# Nanobody design review: a greasy, aromatic patch with one acid at its edge

The target is a C1q domain-containing protein from the pearl oyster Pinctada imbricata; the sequence shown may be a single domain of it. The binder is a nanobody (VHH). All structures, contacts and binding outcomes here are computed, and none has been measured.

Target sequence: MTRNLKAPSPIYFSATLSSTFITTKSSDILVYNNVITNKGNGYNPSNGTFVCPRDGTYLIAYSVLNKRQNTLHAYLRINGSDKIKAVARGDHTFTSAERVSIHELRKGDQVNVIVSEQGSQVFGYSFSNFAATYIPG

Starting nanobody sequence: QVQLQESGGGLVQAGGSLRLSCAGSGRTESIYVMAWFRQAPGKEREFVSSISTESGKTVYRDSVKGRFTIARDNAANAVYLQMNSLKPEDTAVYYCAAQTSISFRPYWGQGTQVTVSS

Co-folded model of the target and the binder:
């Protein structure tokens, strides 16, 4: 007797910055424009936002490589609410900030990364990343 | 994880050449970009050059274009920086960096000193 088990369709994305992103306002959204993968089509590289395609548990990670000597505060933003904070201290250039966290999301939830400070320079060339994956089960 | 080790630094006369090497060990299959940065005494760390391990696309800061060449040895998971026509302003500690699919922070080497005398 043969059993067929159906796993839920995979959902994941990974994106990077292709060039240095300069914030033009406070709490600006980082538009990680270079898509490595986008299974389930939840990530929009033109606005930097993941729209959750299916209820469930997601592992979400982001990084920023701060090009300048200023202190940079980044947040994972979920539905306009600033959550998981990372700080790249400005005691030298190319300091980094990164966070990995797990979230229960509902279909339609919007997730992106913001930087508090206007005029920040987030280094590109694939050194700053945004990614998420659905966790089955 | 990933460890990076630079080598090839040293003293060289202006106009001369050096070749830096950066060898990766550990989970090196996860590396998708490798890069060189440098930091002179009293100055900010700056980007020099990068190479994508997937496409081979290279990027250079403007001040080194035409003088420096980054290349990758696919078999060794190593990157090289050929530095020609060296100038005193190229004097710095050179750092290798890598970004991976298994960590969101870059990995950094410990650096190798390059000194260009007039």
């Amino acid at each position: 007797m043969t059993r067929n088990l159906k796993a839920p369709s995979p959902i994941y994305f990974s994106a990077t910055l292709s060039s240095t992103f300069i914030t033009t306002k406070s709490s600006d959204i980082l538009v990680y424009n270079n898509v490595i993968t986008n299974k389930g089509n939840g990530y929009n590289p033109s606005n930097g936002t993941f729209v959750c395609p299916r209820d469930g548990t997601y592992l979400i990670a982001y990084s920023v490589l701060n090009k300048r000597q200023n202190t940079l505060h980044a947040y994972l933003r979920i539905n306009g609410s600033d959550k998981i904070k990372a700080v790249a201290r400005g005691d030298h250039t190319f300091t980094s900030a990164e966070r990995v966290s797990i979230h229960e999301l509902r279909k339609g939830d919007q997730v992106n990364v913001i930087v508090s400070e206007q005029g920040s320079q987030v280094f590109g060339y694939s050194f700053s990343n945004f990614a998420a994956t659905y966790i089955p089960g | 994880q990933v460890q990076l080790q630079e080598s090839g630094g040293g003293l060289v006369q202006a106009g001369g050449s050096l070749r830096l090497s950066c060898a990766g060990s550990g989970r090196t299959e996860s590396i998708y970009v490798m890069a060189w940065f440098r930091q002179a005494p009293g100055k900010e760390r700056e980007f020099v050059s990068s190479i994508s391990t997937e496409s081979g696309k290279t990027v250079y800061r403007d001040s080194v274009k035409g003088r420096f060449t980054i290349a990758r040895d696919n078999a060794a998971n190593a990157v090289y920086l050929q530095m020609n026509s060296l100038k005193p302003e190229d004097t710095a500690v050179y750092y290798c960096a890598a970004q991976t699919s298994i960590s969101f922070r870059p990995y950094w080497g410990q650096g190798t000193q390059v000194t260009v005398s007039s």

Residues are numbered sequentially along each chain, so nanobody positions do not follow an antibody numbering scheme.

The site poses a mixed problem. Target loop residues F123, Y125 and F127 and strand residue F94 offer aromatic surface, and L65 and A61 add aliphatic surface. Between them sit polar groups: S63, S126 and N129, plus exposed backbone. E98 adds a negative charge. A binder has to cover the greasy parts without stranding the polar ones.

The starting nanobody meets this surface with all three CDRs and part of its framework. In CDR1, Y32 hydrogen-bonds to target N129 and V33 and A35 lie against target F127. In CDR3, Q99 reaches F127, F104 sits among A61, Y62, S63, N129 and A131, R105 is beside E98, and P106 touches L65 and F127. Framework residues F37, R45 and F47 cover F94, T93 and F123. This design is the first reference.

## V33→D with P106→L

This mutant changes CDR1 position 33 and CDR3 position 106 together. It is disfavored by the calculation, and the reference stays as it is. In the reference, V33 packs against target S126 and F127, and P106 against L65 and F127. The mutant's modelled placement is too uncertain to read new contacts from. A likely problem is the charge of D33, which has a greasy neighbor in F127, but the pair alone cannot assign blame.

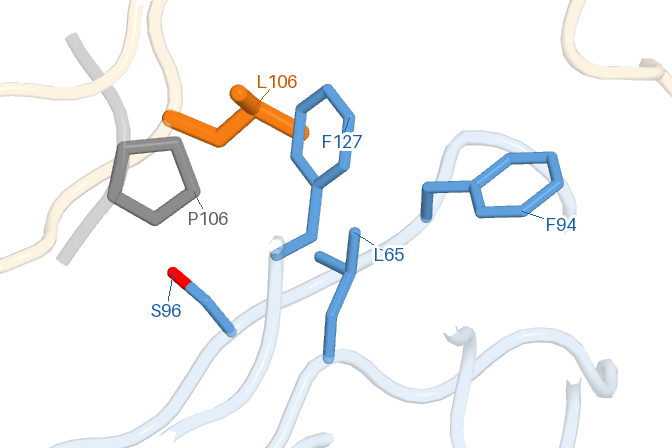
P106→L in the nanobody, with the old side chain in gray, the new one in orange and target residues L65, F94, S96 and F127 in blue. Only one of the repeated predictions is pictured each time, with dashes for its possible hydrogen bonds; the text counts only contacts that most of the models share.

## V33→L with P106→L

Here the same change at 106 is paired with leucine at 33. Predicted affinity is much higher, and this mutant becomes the reference. L33 packs on target F127, and L106 keeps the contacts with L65 and F127 that P106 had. Framework residues F37 and F47 now also reach F127, while Y32 stops packing on S126 and A97 leaves F127. Since the previous mutant differs only at position 33, the comparison says that leucine suits this spot better than aspartate when L106 is present, plausibly because it is uncharged and greasy. How much L106 itself contributes stays open.

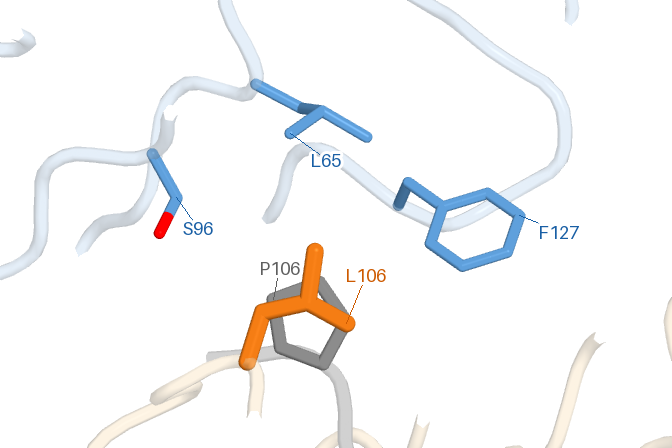
P106→L in the nanobody, near target residues L65, S96 and F127.

## I102→M with F104→N

Two CDR3 residues change: I102, which makes only light contact with target L59, A61 and V100, and F104, which is buried among A61, Y62, S63, N129 and A131. The calculation strongly disfavors the pair, so the reference is kept. No reliable placement emerges for either new side chain. Replacing the large aromatic F104 with small, polar asparagine probably costs much of the packing there, though the methionine was not tested separately.

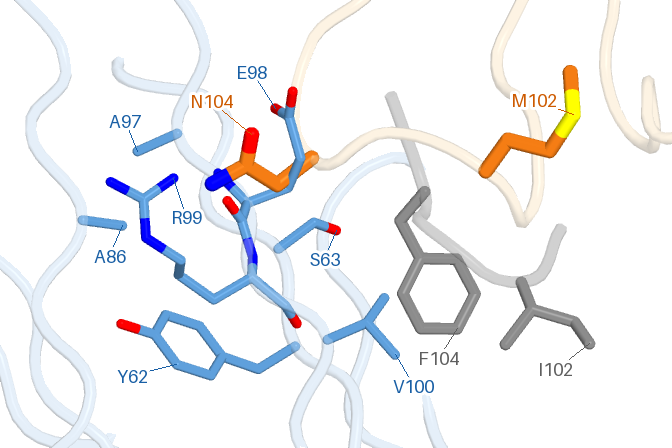
F104→N and I102→M laid onto the reference pose, with target residues including Y62, S63, E98 and V100.

## S52→F

This mutation puts a phenylalanine at CDR2 position 52, where the serine has no steady contact with the target. Predicted affinity is essentially unchanged, and the reference is not replaced. F52 does pack on target S126. One reading is that an aromatic ring gains little from a small polar partner, so an added contact need not mean added predicted binding.

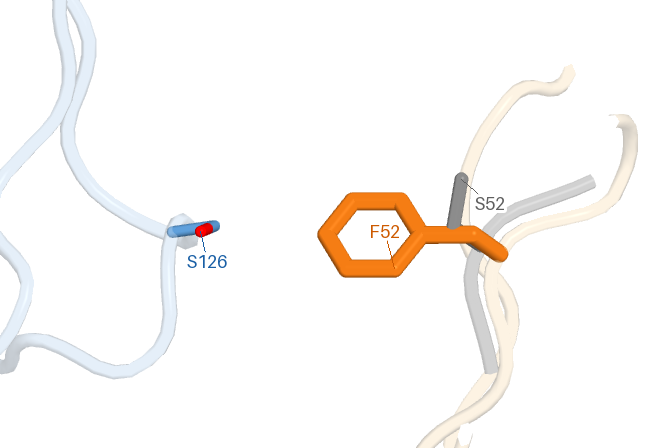
S52→F in the nanobody, beside target residue S126.

## Q99→Y

Position 99, in CDR3, changes from glutamine to tyrosine. The mutant is strongly disfavored by the calculation and is not carried forward. In the reference, the Q99 side chain hydrogen-bonds to the backbone of target F127 and also packs against that residue. With tyrosine, the model no longer gives a dependable placement. The bulkier ring may simply not fit where glutamine does.

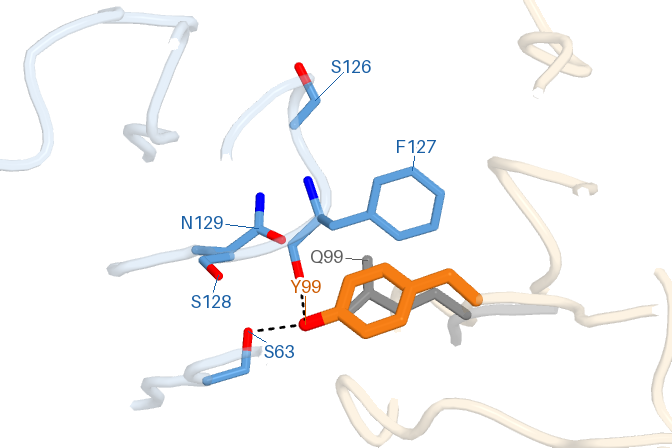
Q99→Y in the nanobody, near target residues S126, F127 and N129.

## Y32→Q with R105→E

This pair alters CDR1 position 32 and CDR3 position 105. Predicted affinity is far lower, and the reference stands. Y32 hydrogen-bonds to target N129, and R105 packs on target E98; neither replacement is placed with confidence. The E105 change sets a negative charge near the negative E98, so repulsion is a reasonable suspicion. The loss of the Y32 ring may matter too, and the pair does not separate them.

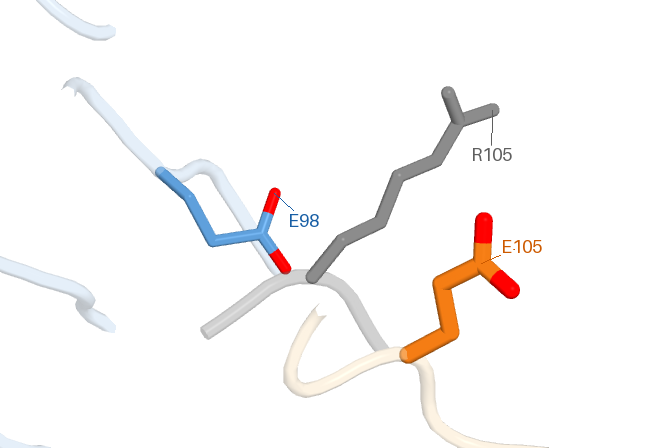
R105→E in the nanobody, facing target residue E98.

## V59→G with S103→Y

Here CDR2 position 59 loses its side chain while CDR3 position 103 gains a large one. The calculation disfavors the combination, and the reference remains. V59 packs on target Y125, and G59 keeps only a faint touch. Y103 does pack on V100, where S103 had made light contact with Y62, E98 and V100, and framework F47 picks up Y125. These gains do not make up the difference. Lost aliphatic surface at 59 is one possible cause, but the bulk at 103 could be another.

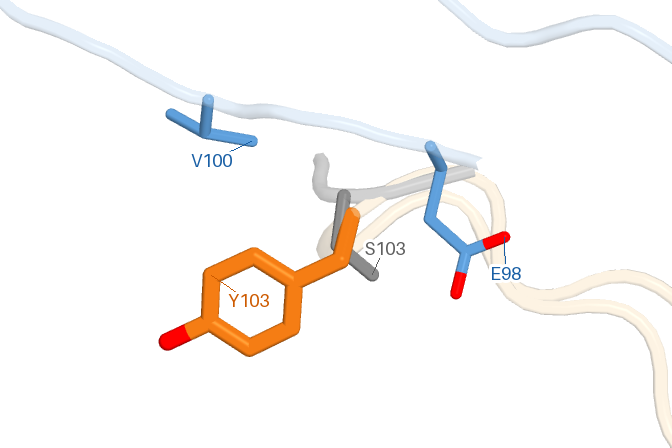
S103→Y in the nanobody, near target residues E98 and V100.

## S50→G

This mutation removes the small side chain of S50 in CDR2. The mutant is strongly disfavored by the calculation, leaving the reference in place. S50 packs on target F127; G50 has no steady contact with the target at all. Losing that contact fits the direction of the result, although its size seems large for so small a side chain, and glycine's extra backbone flexibility may add to the cost.

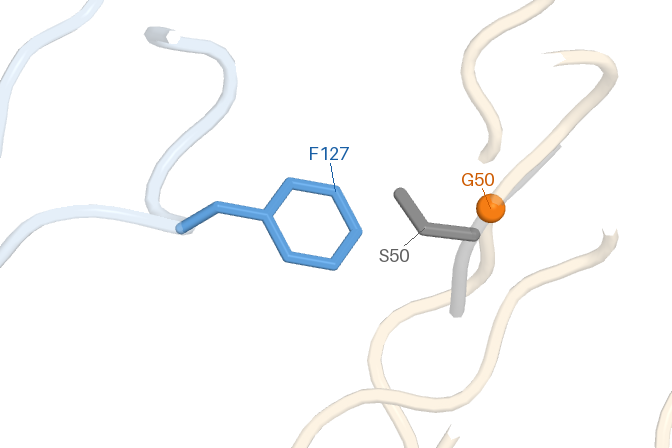
S50→G in the nanobody, beside target residue F127.

## L33→Y

Position 33 in CDR1 changes again, this time from leucine to tyrosine. Predicted affinity is lower, and L33 is retained. The leucine packs on target F127, whereas the tyrosine packs on S126 instead. The site appears to reward greasy contact with F127 here more than an aromatic ring resting on a small polar residue.

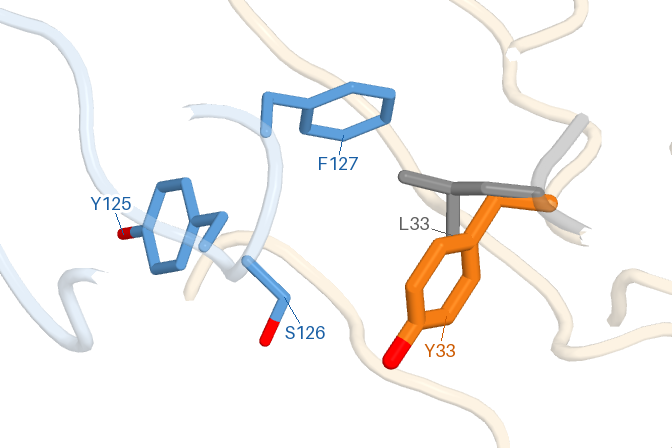
L33→Y in the nanobody, near target residues Y125, S126 and F127.

## F104→W

The central CDR3 phenylalanine becomes tryptophan. The calculation strongly disfavors this mutant, so F104 stays. W104 still packs on all five target residues that F104 does: A61, Y62, S63, N129 and A131. The changes lie around it. R45 leaves target H92, S50 leaves F127 and R105 leaves E98, while F37 gains F123, F47 gains Y125 and E44 forms a salt bridge with R68. The larger ring may be shifting its surroundings, trading established contacts for less useful ones.

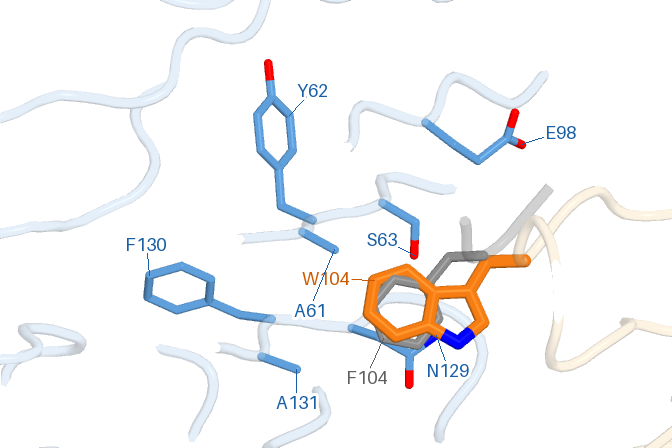
F104→W in the nanobody, among target residues A61, Y62, S63, N129 and A131.

## A35→M

CDR1 position 35 changes from alanine to the much longer methionine. Predicted affinity drops sharply, and the reference is unchanged. A35 packs on target F127, but M35 has no trustworthy placement. Methionine is greasy enough for this neighbor, so size is the likelier objection: the space seems suited to a small side chain.

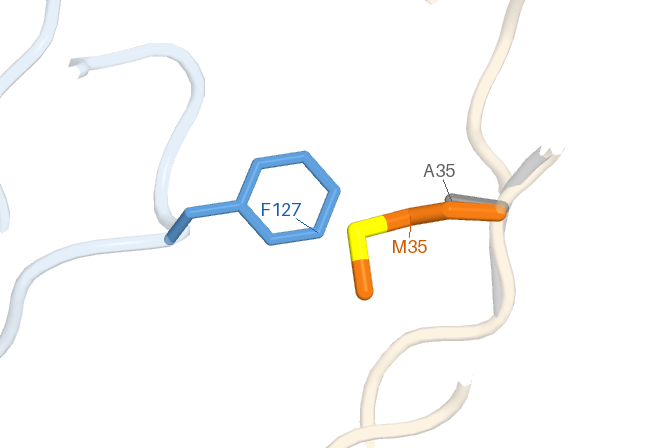
A35→M laid onto the reference pose, beside target residue F127.

## R105→K with L106→T

Two neighboring CDR3 residues change together. The pair is strongly disfavored by the calculation and is dropped. In the reference, R105 packs on target E98 and L106 on L65 and F127; the model places neither replacement confidently. Lysine keeps the positive charge, while threonine is smaller and more polar than leucine, so T106 looks the more suspect, though this mutant cannot prove it.

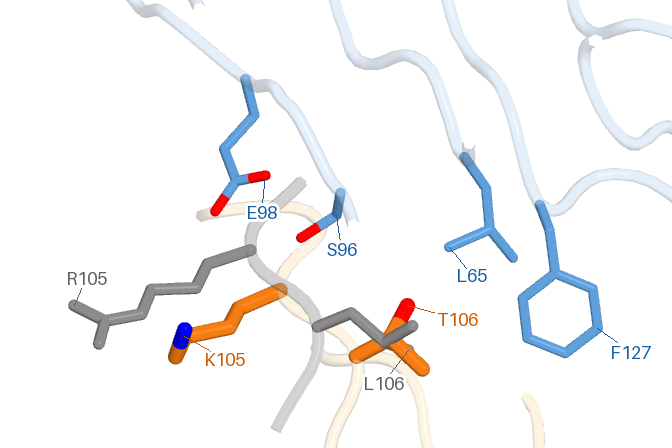
L106→T and R105→K in the nanobody, near target residues L65, S96, E98 and F127.

## S103→D with F104→Y

This pair puts an acid at position 103 and a hydroxyl on the ring at 104. Predicted affinity is far lower, and the reference holds. S103 lightly touches target Y62, E98 and V100, and F104 fills its usual pocket of contacts; after the change, neither position can be read reliably. A negative charge close to E98 is an obvious liability, but the effect of Y104 is not isolated.

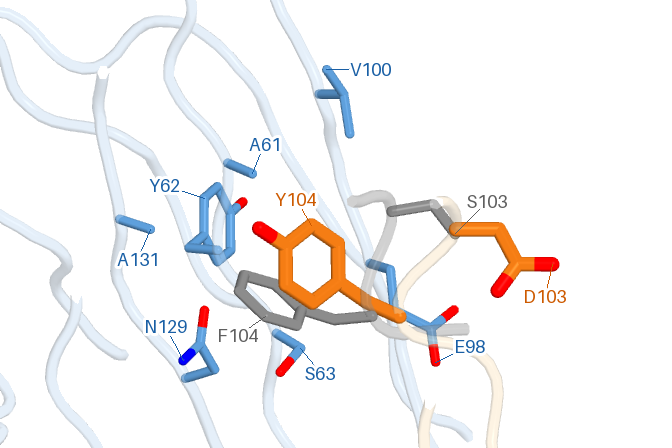
F104→Y and S103→D in the nanobody, near target residues including Y62, S63, E98 and V100.

## S103→T

Position 103 changes from serine to threonine, on its own. The mutant is favored by the calculation and becomes the new reference. T103 packs on target V100, where S103 made only light contact. The extra methyl group plausibly supplies that greasy contact while adding little bulk.

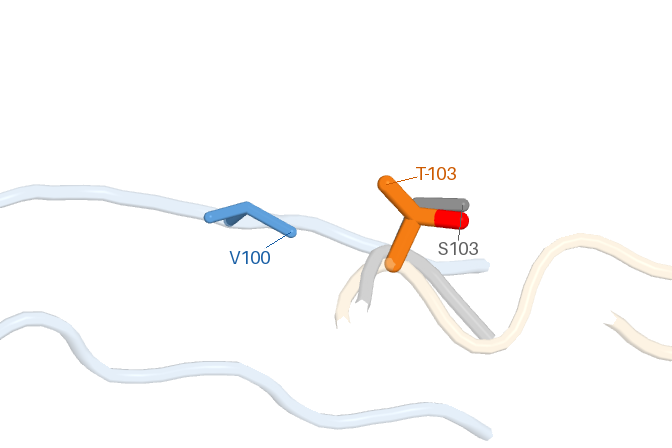
S103→T in the nanobody, beside target residue V100.

## L106→H

Histidine replaces leucine at CDR3 position 106. The calculation disfavors it, and the reference keeps L106. The leucine packs on target L65, S96 and F127. H106 still packs on L65 and gains hydrogen bonds to S96 and to the backbone of F127, and Q99 gains one to N129; R45, however, no longer packs on H92. More hydrogen bonds do not bring higher predicted affinity here, perhaps because a polar ring is a poorer match than leucine for a largely greasy spot.

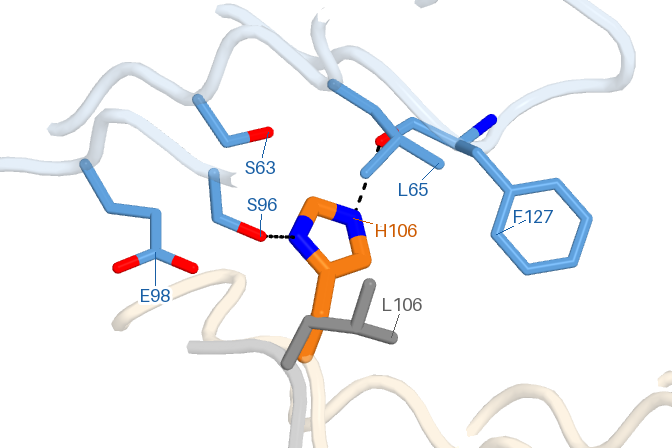
L106→H in the nanobody, near target residues L65, S96 and F127.

## Q99→N with I102→T

Two CDR3 residues become smaller or more polar. Predicted affinity is much lower, so neither mutation is kept. N99 retains the hydrogen bond to the backbone of target F127 but loses the packing that Q99 has on that residue. T102 loses I102's light contact with A61 and V100. Nearby, T103 leaves V100 and L106 leaves S96, while F104 gains F130. The shared theme is lost greasy contact, with the two mutations' shares unknown.

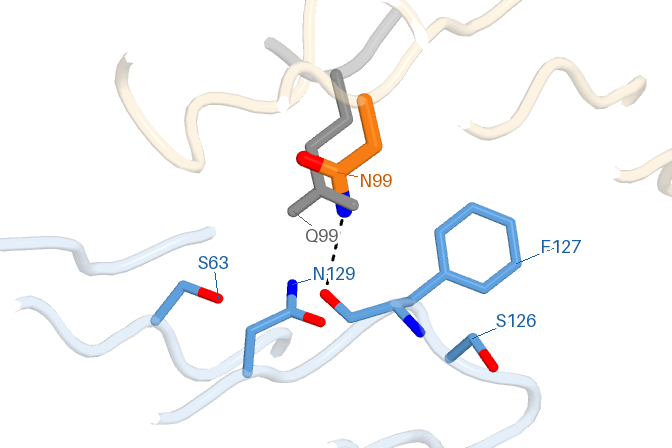
Q99→N in the nanobody, near target residues S126, F127 and N129.

## Q99→M with R105→K

This mutant changes CDR3 positions 99 and 105 together. Predicted affinity is higher, and it becomes the reference. M99 gives up the hydrogen bond to the backbone of target F127 but still packs on that residue. K105 keeps both the packing and the salt bridge that R105 has with E98. L106 no longer packs on S96. Methionine's flexible, greasy side chain plausibly suits F127, but the gain belongs to the pair.

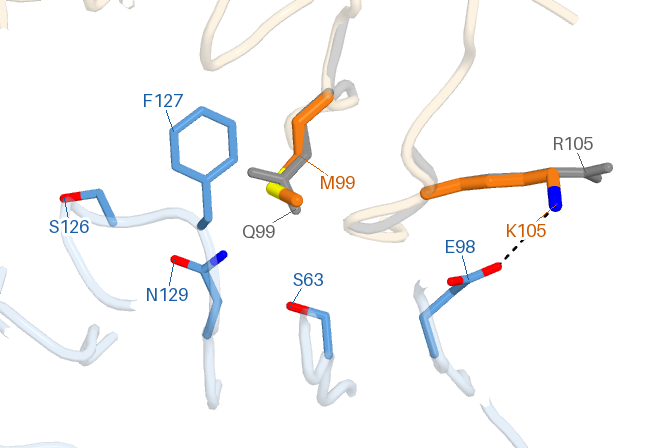
Q99→M and R105→K in the nanobody, near target residues E98, F127 and N129.

## The best design

The last reference is the best design overall, and the calculation strongly favors it over the starting nanobody. It carries V33→L, Q99→M, S103→T, R105→K and P106→L.

Final nanobody sequence: QVQLQESGGGLVQAGGSLRLSCAGSGRTESIYLMAWFRQAPGKEREFVSSISTESGKTVYRDSVKGRFTIARDNAANAVYLQMNSLKPEDTAVYYCAAMTSITFKLYWGQGTQVTVSS

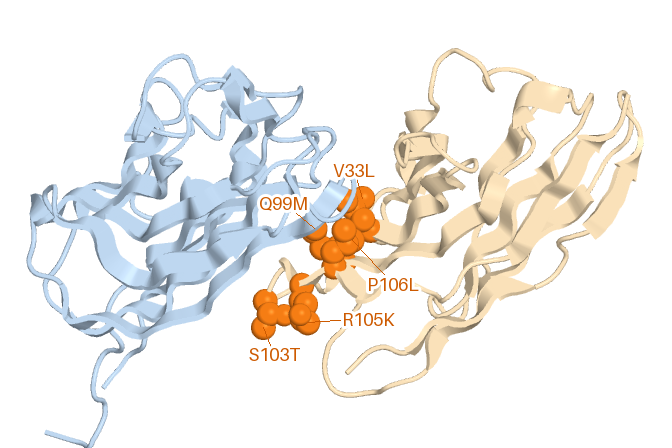
The whole modelled complex, with the target in pale blue, the nanobody in pale orange and the side chains that differ from the start as orange spheres.

## What this target wants from a binder

The predictions favor a greasy surface gathered around target F127, shaped closely to fit. At binder position 33 they prefer leucine to tyrosine, and to aspartate when L106 is present. Position 35 should stay small, as alanine, and position 50 should keep its serine rather than become glycine.

In CDR3, phenylalanine at 104 is the central anchor. Tryptophan is strongly disfavored there even with the same direct contacts; asparagine and tyrosine also fare badly, but only in pairs. Leucine at 106 is preferred to histidine, and threonine at 103 to serine. At 99, tyrosine is a poor choice, while methionine is promising but tested only alongside K105.

Position 105 faces E98 and calls for a positive charge. Lysine is acceptable beside M99, and the failure of glutamate, though seen only in a pair, points the same way. Y32 and V59 are sensible to keep, on similarly paired evidence.

The main things to avoid are acids near E98 or F127, extra bulk where the fit is close, and polar swaps that give up greasy contact for a hydrogen bond. A new contact alone is weak evidence of improvement, as F52 shows.